Mutating a minibinder against a thioredoxin family protein

The target is a thioredoxin family protein from Actinomycetota.

Target sequence: MDVELLYFDQCPHWRLADERLREALTAVGRADQSISYVQVDTAEDAAGSGFAGSPTILVNGRDPFRAPGPTPGGLSCRLFSTPNGLAGSPTVEQLSSVLR

Starting binder sequence: NKKLEKMRERLVIILERLVDKVEKEEEDDELINNTIKKIYYLIERIDEIEDEELIEKFEELYEKLEKIDINKFLIQLNILLTELIIEIQKRRQ

Co-folded model of the target and the binder:
């Protein structure tokens, strides 16, 4: 399994997403899974990487939270749809579901 | 609320400039399009904004319109709009 966290440093919610991602990995019995961190600084970086706004989480090279169709985010802070409304990070439960 | 109505008017001014920029440029700008969606979201829900610190940050950023690089302004604006949306969603909980 490959897990990547792509982030734009000025969007602070990537730190919450990192914390939740680590929690979710532990909850599904993958506590030793490494996370590859990729800082995105330019529009050119974003265009080549599967980046959909910060944070973007790729599981085996795919974004499990990306809506169908072309909805690129650019150098932006990402909003996730959660059971409790729009948020800056997926929930631990949403992350656990895609990491099993 | 007079502060919120002023914020709404300023968001409309920014929105009109961004829409004009999209119409004049032939390439899709992901940051601009994402920012437009967030402005629409907030304009519809302007009366739900209660965080005075975020309102003040918006006022300070708006004063930089035309004074700093447009791409830097848009990045800072997008971050702030995202914080505003998240705070509205938290208060609905």
């Amino acid at each position: 399994m490959d897990v990547e966290l792509l982030y734009f440093d000025q969007c602070p919610h990537w730190r919450l997403a990192d914390e939740r991602l680590r929690e979710a990995l532990t909850a599904v019995g993958r506590a030793d899974q490494s996370i590859s961190y990729v800082q995105v600084d330019t529009a050119e970086d974003a265009a080549g990487s599967g980046f959909a706004g910060s944070p973007t989480i790729l599981v085996n090279g795919r974004d499990p939270f990306r809506a169908p169709g072309p909805t690129p985010g650019g150098l932006s802070c990402r909003l996730f749809s959660t059971p409790n409304g729009l948020a800056g990070s997926p929930t631990v439960e949403q992350l656990s579901s895609v990491l099993r | 609320n007079k502060k919120l109505e002023k914020m709404r008017e300023r968001l409309v001014i920014i929105l009109e400039r961004l829409v004009d920029k999209v119409e004049k440029e032939e390439e899709d700008d992901e940051l601009i399009n994402n920012t437009i969606k967030k402005i629409y979201y907030l304009i519809e829900r302007i009366d739900e904004i209660e965080d005075e610190e975020l309102i003040e940050k918006f006022e300070e950023l708006y004063e930089k319109l035309e004074k700093i690089d447009i791409n830097k302004f848009l990045i800072q604006l997008n971050i702030l709009l995202t914080e505003l949306i998240i705070e509205i969603q938290k208060r609905r909980q």

All the structures and binding outcomes described here are computed predictions, and none has been measured.

Round 1. The binder receives p.Glu30Arg/p.Gln89Arg. Its Glu30, on helix 2, lies against the target's Pro72, Gly73 and Gly74 and hydrogen-bonds to the Gly74 backbone, while Gln89, on helix 4, touches target Leu86 and bonds to its backbone. The pair is predicted to bind far more weakly. No reliable pose emerges, so contacts cannot explain why, though a long, positive side chain may fit poorly at either site.

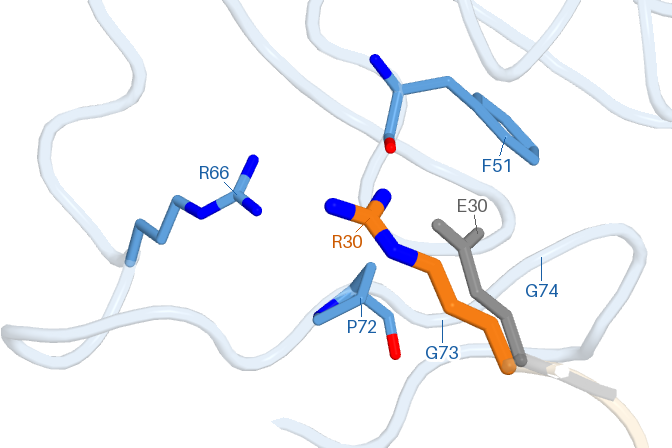
The p.Glu30Arg variant is overlaid on the earlier pose, with the old side chain gray, the new one orange, and target residues including Arg66, Pro72 and Gly74 blue. These views use one predicted model apiece and draw its polar contacts as dashes; the discussion ignores those that don't recur across predictions.

Round 2. The starting design remains the parent, meaning the best so far, and p.Ile75Ala trims a helix 4 residue resting on target Phe8. It comes out far behind in the prediction. The model cannot place this binder with confidence, which suggests that isoleucine's hydrophobic bulk against the aromatic ring is an important anchor.

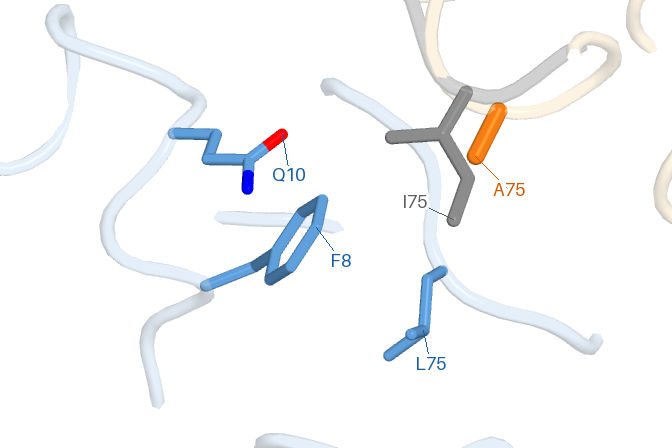
Binder p.Ile75Ala is shown with target Phe8, Gln10 and Leu75.

Round 3. The mutation p.Gln89Asn shortens the binder amide that meets target Leu86 by one carbon. It is predicted to bind more tightly and becomes the parent. Asn89 keeps both the packing and the backbone hydrogen bond at Leu86 and adds contact with target Gly85, so the shorter amide probably fits this loop more snugly.

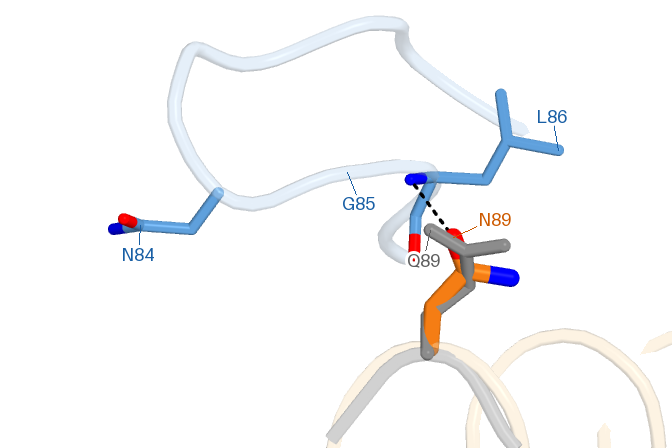
Binder p.Gln89Asn sits beside target Asn84, Gly85 and Leu86.

Round 4. In p.Glu30Asp/p.Tyr41Asp, aspartates replace two helix 2 residues, the glutamate bonded to target Gly74 and a tyrosine lying against target Leu86. The variant is much less likely to bind, by the model. Asp30 bonds to the target's Gly73 backbone instead, Asp41 makes no lasting contact, and binder Asn89 loses its hydrogen bond and its Gly85 contact. Swapping a ring for a charge beside leucine is a plausible cause, but neither mutation is tested alone.

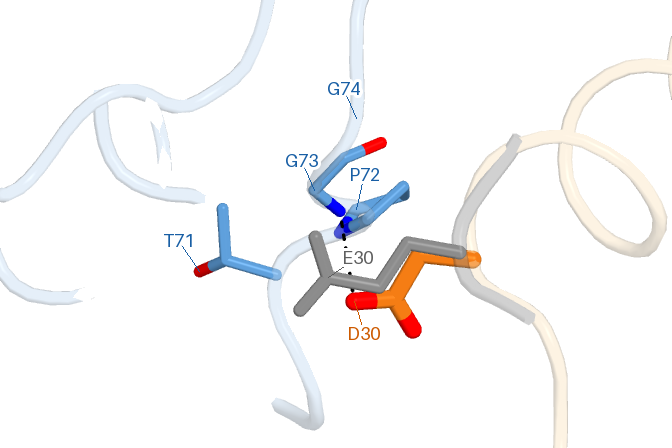
Binder p.Glu30Asp appears with target Thr71 through Gly74.

Round 5. On binder helix 3, p.Glu60Lys reverses the charge of a residue with no stable target contact. The mutation is predicted to be harmless, with no advantage, and the parent stays. Lys60 also sits off the interface, which likely explains the tie.

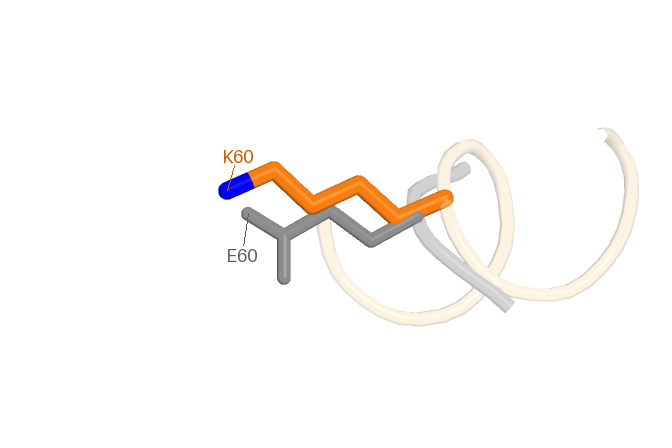
Binder p.Glu60Lys has no target residue near enough to draw.

Round 6. Next comes p.Lys38Met/p.Ile86Phe. Binder Lys38, on helix 2, hydrogen-bonds to the backbone of target Cys77, and Ile86, on helix 4, nestles among target His13, Leu79 and Ala87. Together the mutations are predicted to impair binding severely. Met38 touches Cys77 and Leu79 without the bond, and Phe86 keeps only His13. Binder Asn78, Thr82 and Asn89 lose contacts, while Glu30 gains some, including a salt bridge to target Arg66. The missing bond, the bulky ring or both may shift the binder.

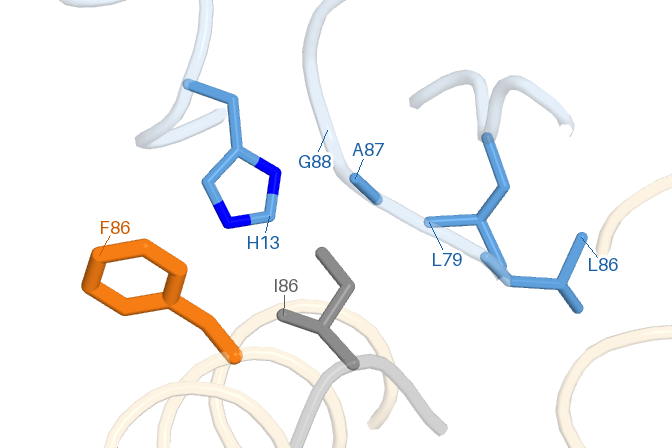
Binder p.Ile86Phe is drawn among target His13, Leu79 and Ala87.

Round 7. With p.Ile79Thr, a smaller, more polar residue replaces the helix 4 isoleucine that contacts target Gln10 and Cys77. The model predicts weaker binding. Thr79 still reaches Cys77 but loses Gln10, suggesting it is too short to span both.

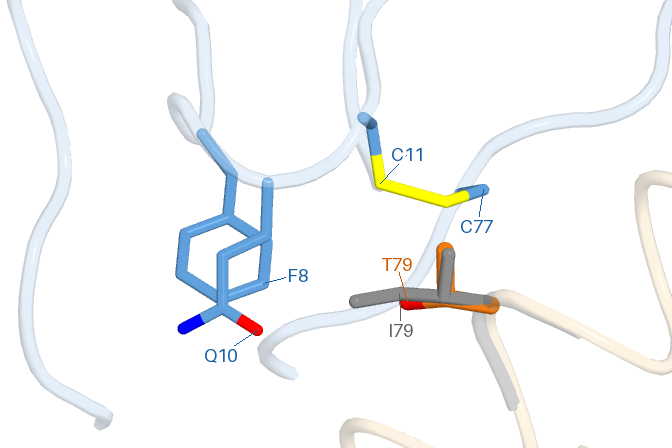
Binder p.Ile79Thr is shown with target Phe8, Gln10, Cys11 and Cys77.

Round 8. The mutation p.Gln76Tyr replaces a helix 4 glutamine that hydrogen-bonds to target Gln10. Predicted binding is about unchanged, and the parent is kept. Tyrosine only grazes Gln10, so that hydrogen bond probably contributes little.

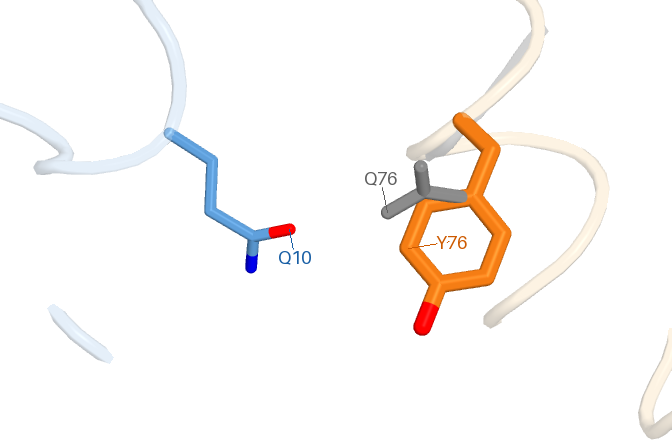
Binder p.Gln76Tyr lies next to target Gln10.

Round 9. Also on helix 4, p.Glu83Gln/p.Asn89Val alters a glutamate that touches and hydrogen-bonds to target His13, along with the asparagine at target Gly85 and Leu86. This pair comes out behind in the prediction. Gln83 leaves His13 and merely brushes target Pro12, while Val89 keeps its packing but has no side-chain donor for the backbone bond. Either lost hydrogen bond could be responsible.

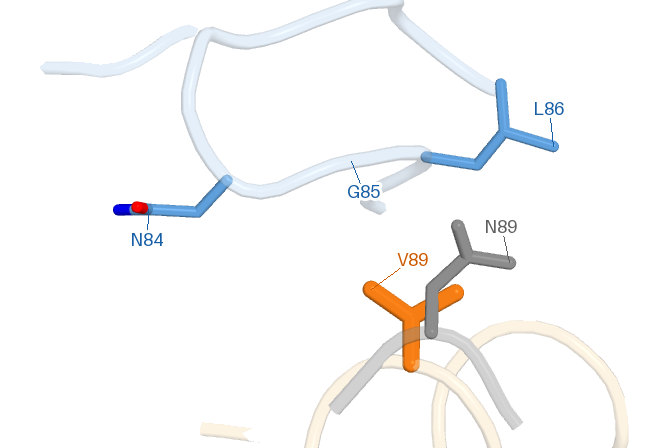
Binder p.Asn89Val appears with target Asn84, Gly85 and Leu86.

Round 10. The single mutation p.Glu30Leu removes the binder carboxylate that lies by target Pro72 and Gly73 and bonds to Gly74. It finishes level in the prediction and is not adopted. Leu30 touches only Gly73, so neither the charge nor the hydrogen bond seems essential here.

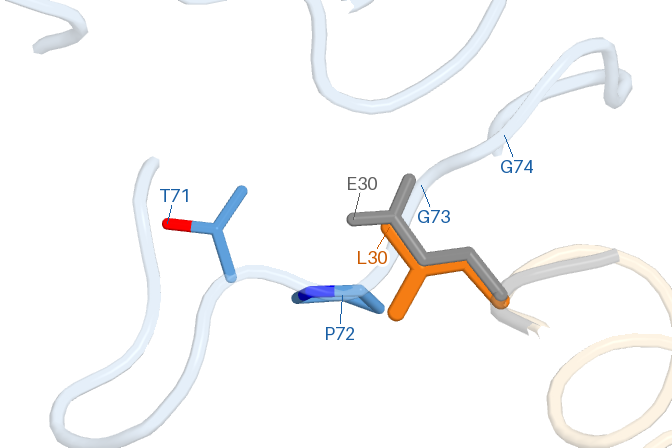
Binder p.Glu30Leu is drawn beside target Thr71 through Gly74.

Round 11. In p.Glu30Pro/p.Thr35Asn, the same loop-contacting glutamate changes along with a helix 2 threonine that has no regular target partner. The pair is predicted to improve binding and becomes the parent. Pro30 rests on target Gly73 and Gly74, Asn35 stays unengaged, and binder Lys38 gains contact with target Leu79. Proline's rigid ring may suit the exposed glycine backbone, although an indirect contribution from Asn35 cannot be excluded.

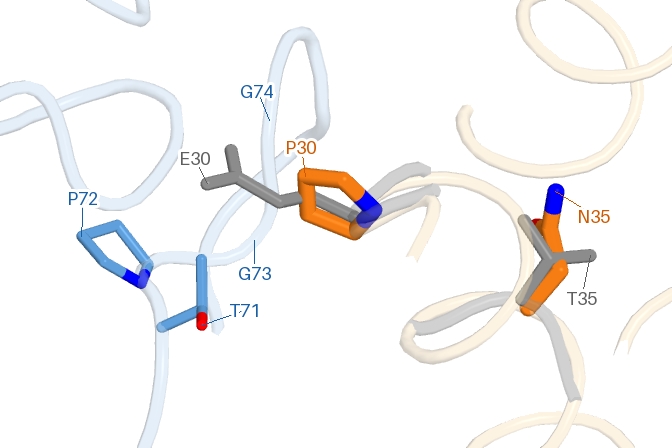
Binder p.Glu30Pro/p.Thr35Asn is shown with target Thr71 through Gly74.

Round 12. The pair p.Tyr41Ala/p.Asn89Asp changes two binder residues that touch target Leu86. By the model, the result is less likely to bind. Ala41 falls out of contact, and Asp89 retains its Leu86 interactions but loses target Gly85. Thinner coverage of this loop may outweigh a contact gained between binder Asn34 and target Ser76, and the added charge could also matter.

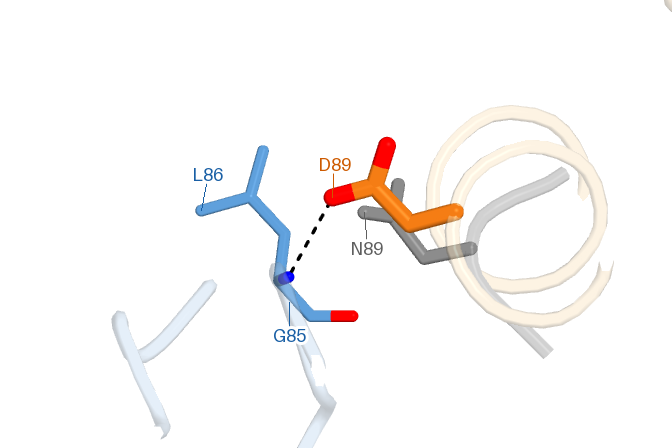
Binder p.Asn89Asp sits by target Gly85 and Leu86.

Round 13. On its own, p.Tyr41His changes the binder ring that leans on target Leu86. It is predicted to be harmful. The smaller, more polar histidine scarcely reaches the leucine. As with aspartate and alanine here, the likely lesson is that Leu86 needs a broad, largely nonpolar partner.

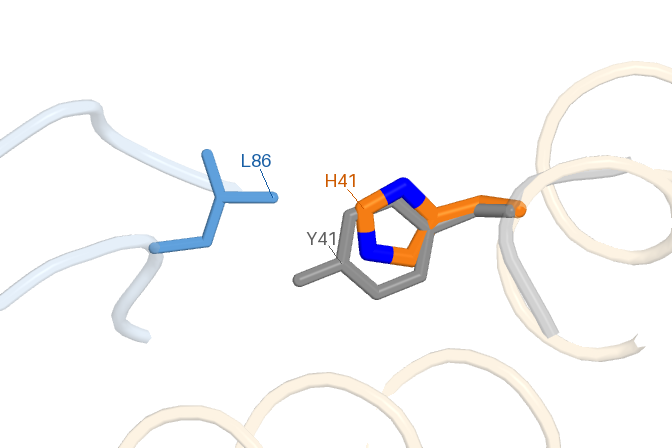
Binder p.Tyr41His is drawn with target Leu86.

Round 14. The mutation p.Asn34Tyr enlarges a helix 2 residue that lightly brushes target Gly73, Ser76 and Cys77. The variant is predicted to bind more weakly. Tyr34 settles against Ser76 and binder Ile75 picks up target Leu75, but binder Pro30 loses target Gly74. The ring may nudge the binder out of its preferred position despite the added contacts.

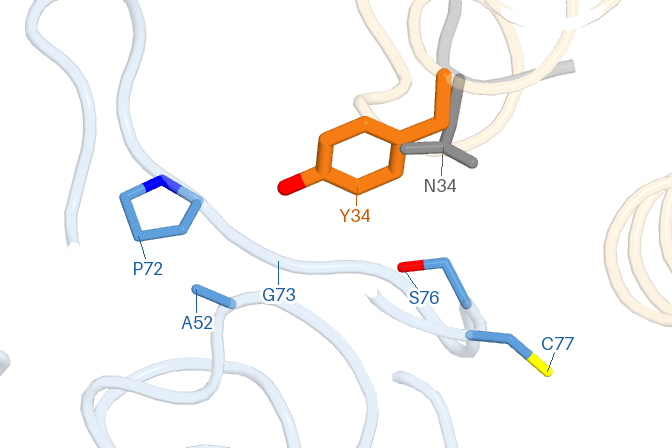
Binder p.Asn34Tyr appears near target Gly73, Ser76 and Cys77.

Round 15. With p.Asp51Ser/p.Lys57Arg, the binder changes in a loop and on helix 3, at positions without persistent target contact. The prediction is essentially unchanged, so the parent stands. Neither new residue engages the target, which is probably why.

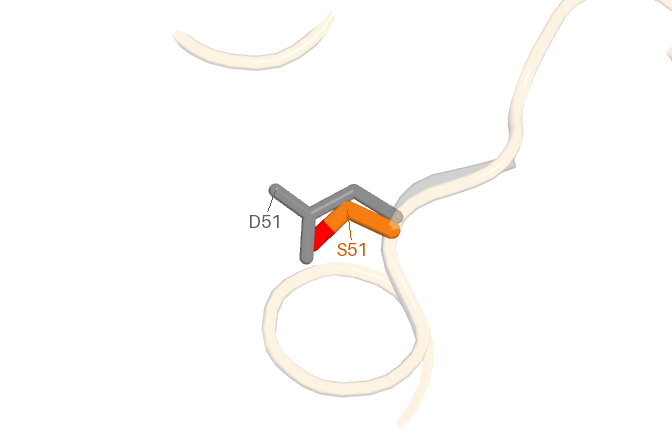
Binder p.Asp51Ser is shown with no target residue in drawing range.

Round 16. In p.Lys38Met/p.Thr82Leu, both binder positions face target Cys77 and Leu79. Lys38 bonds to the first and touches the second, while Thr82, on helix 4, sits against both. The pair comes out far behind in the prediction. With no trustworthy pose, contacts offer no explanation. Both rounds with Met38 fare badly, hinting that lysine's hydrogen bond matters, but each also enlarges another interface residue.

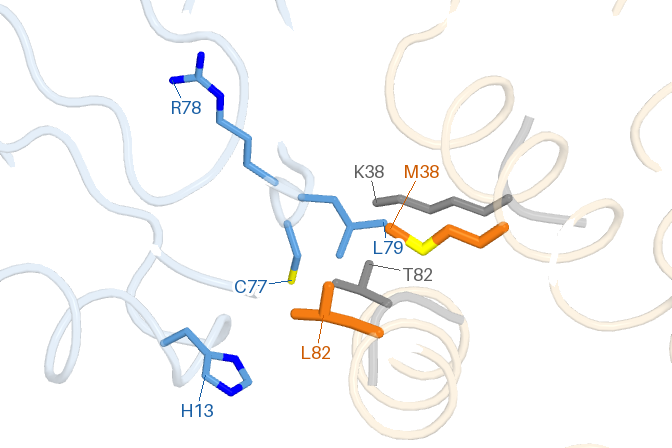
Binder p.Lys38Met/p.Thr82Leu is drawn with target His13, Cys77, Arg78 and Leu79.

The best design overall is the parent from round 11, carrying p.Glu30Pro/p.Thr35Asn/p.Gln89Asn. It is predicted to bind far more tightly than the starting design, and its interface is modelled with confidence.

Final binder sequence: NKKLEKMRERLVIILERLVDKVEKEEEDDPLINNNIKKIYYLIERIDEIEDEELIEKFEELYEKLEKIDINKFLIQLNILLTELIIEINKRRQ

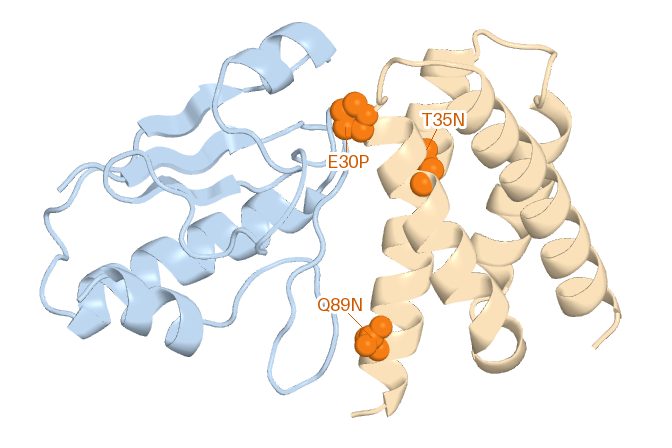
The final complex shows the target in pale blue and the binder in pale orange, with side chains that differ from the start as orange spheres.

The predictions favor a binder whose helices 2 and 4 cover the target's hydrophobic loop residues and hydrogen-bond to the nearby backbone. Single mutations give the clearest support to three sizeable binder side chains: Ile75 on target Phe8, Ile79 across target Gln10 and Cys77, and Tyr41 on target Leu86. They also favor a short amide at binder position 89, bonded to the Leu86 backbone.

Around target Cys77 and Leu79, the favored design keeps binder Lys38 and Asn78 as backbone partners and Thr82 and Ile86 as compact packing residues, though Asn78 is never mutated and the others change only in pairs. Binder position 30 tolerates leucine and does best as proline accompanied by Asn35, while the mutations tried at 51, 57, 60 and 76 make little difference.

The predictions argue against shrinking the binder's hydrophobic anchors or placing a large ring at position 34. Less certainly, they also disfavor extra bulk at 82 and 86, arginine at 30 and 89, and giving up the hydrogen bonds at 38, 83 and 89.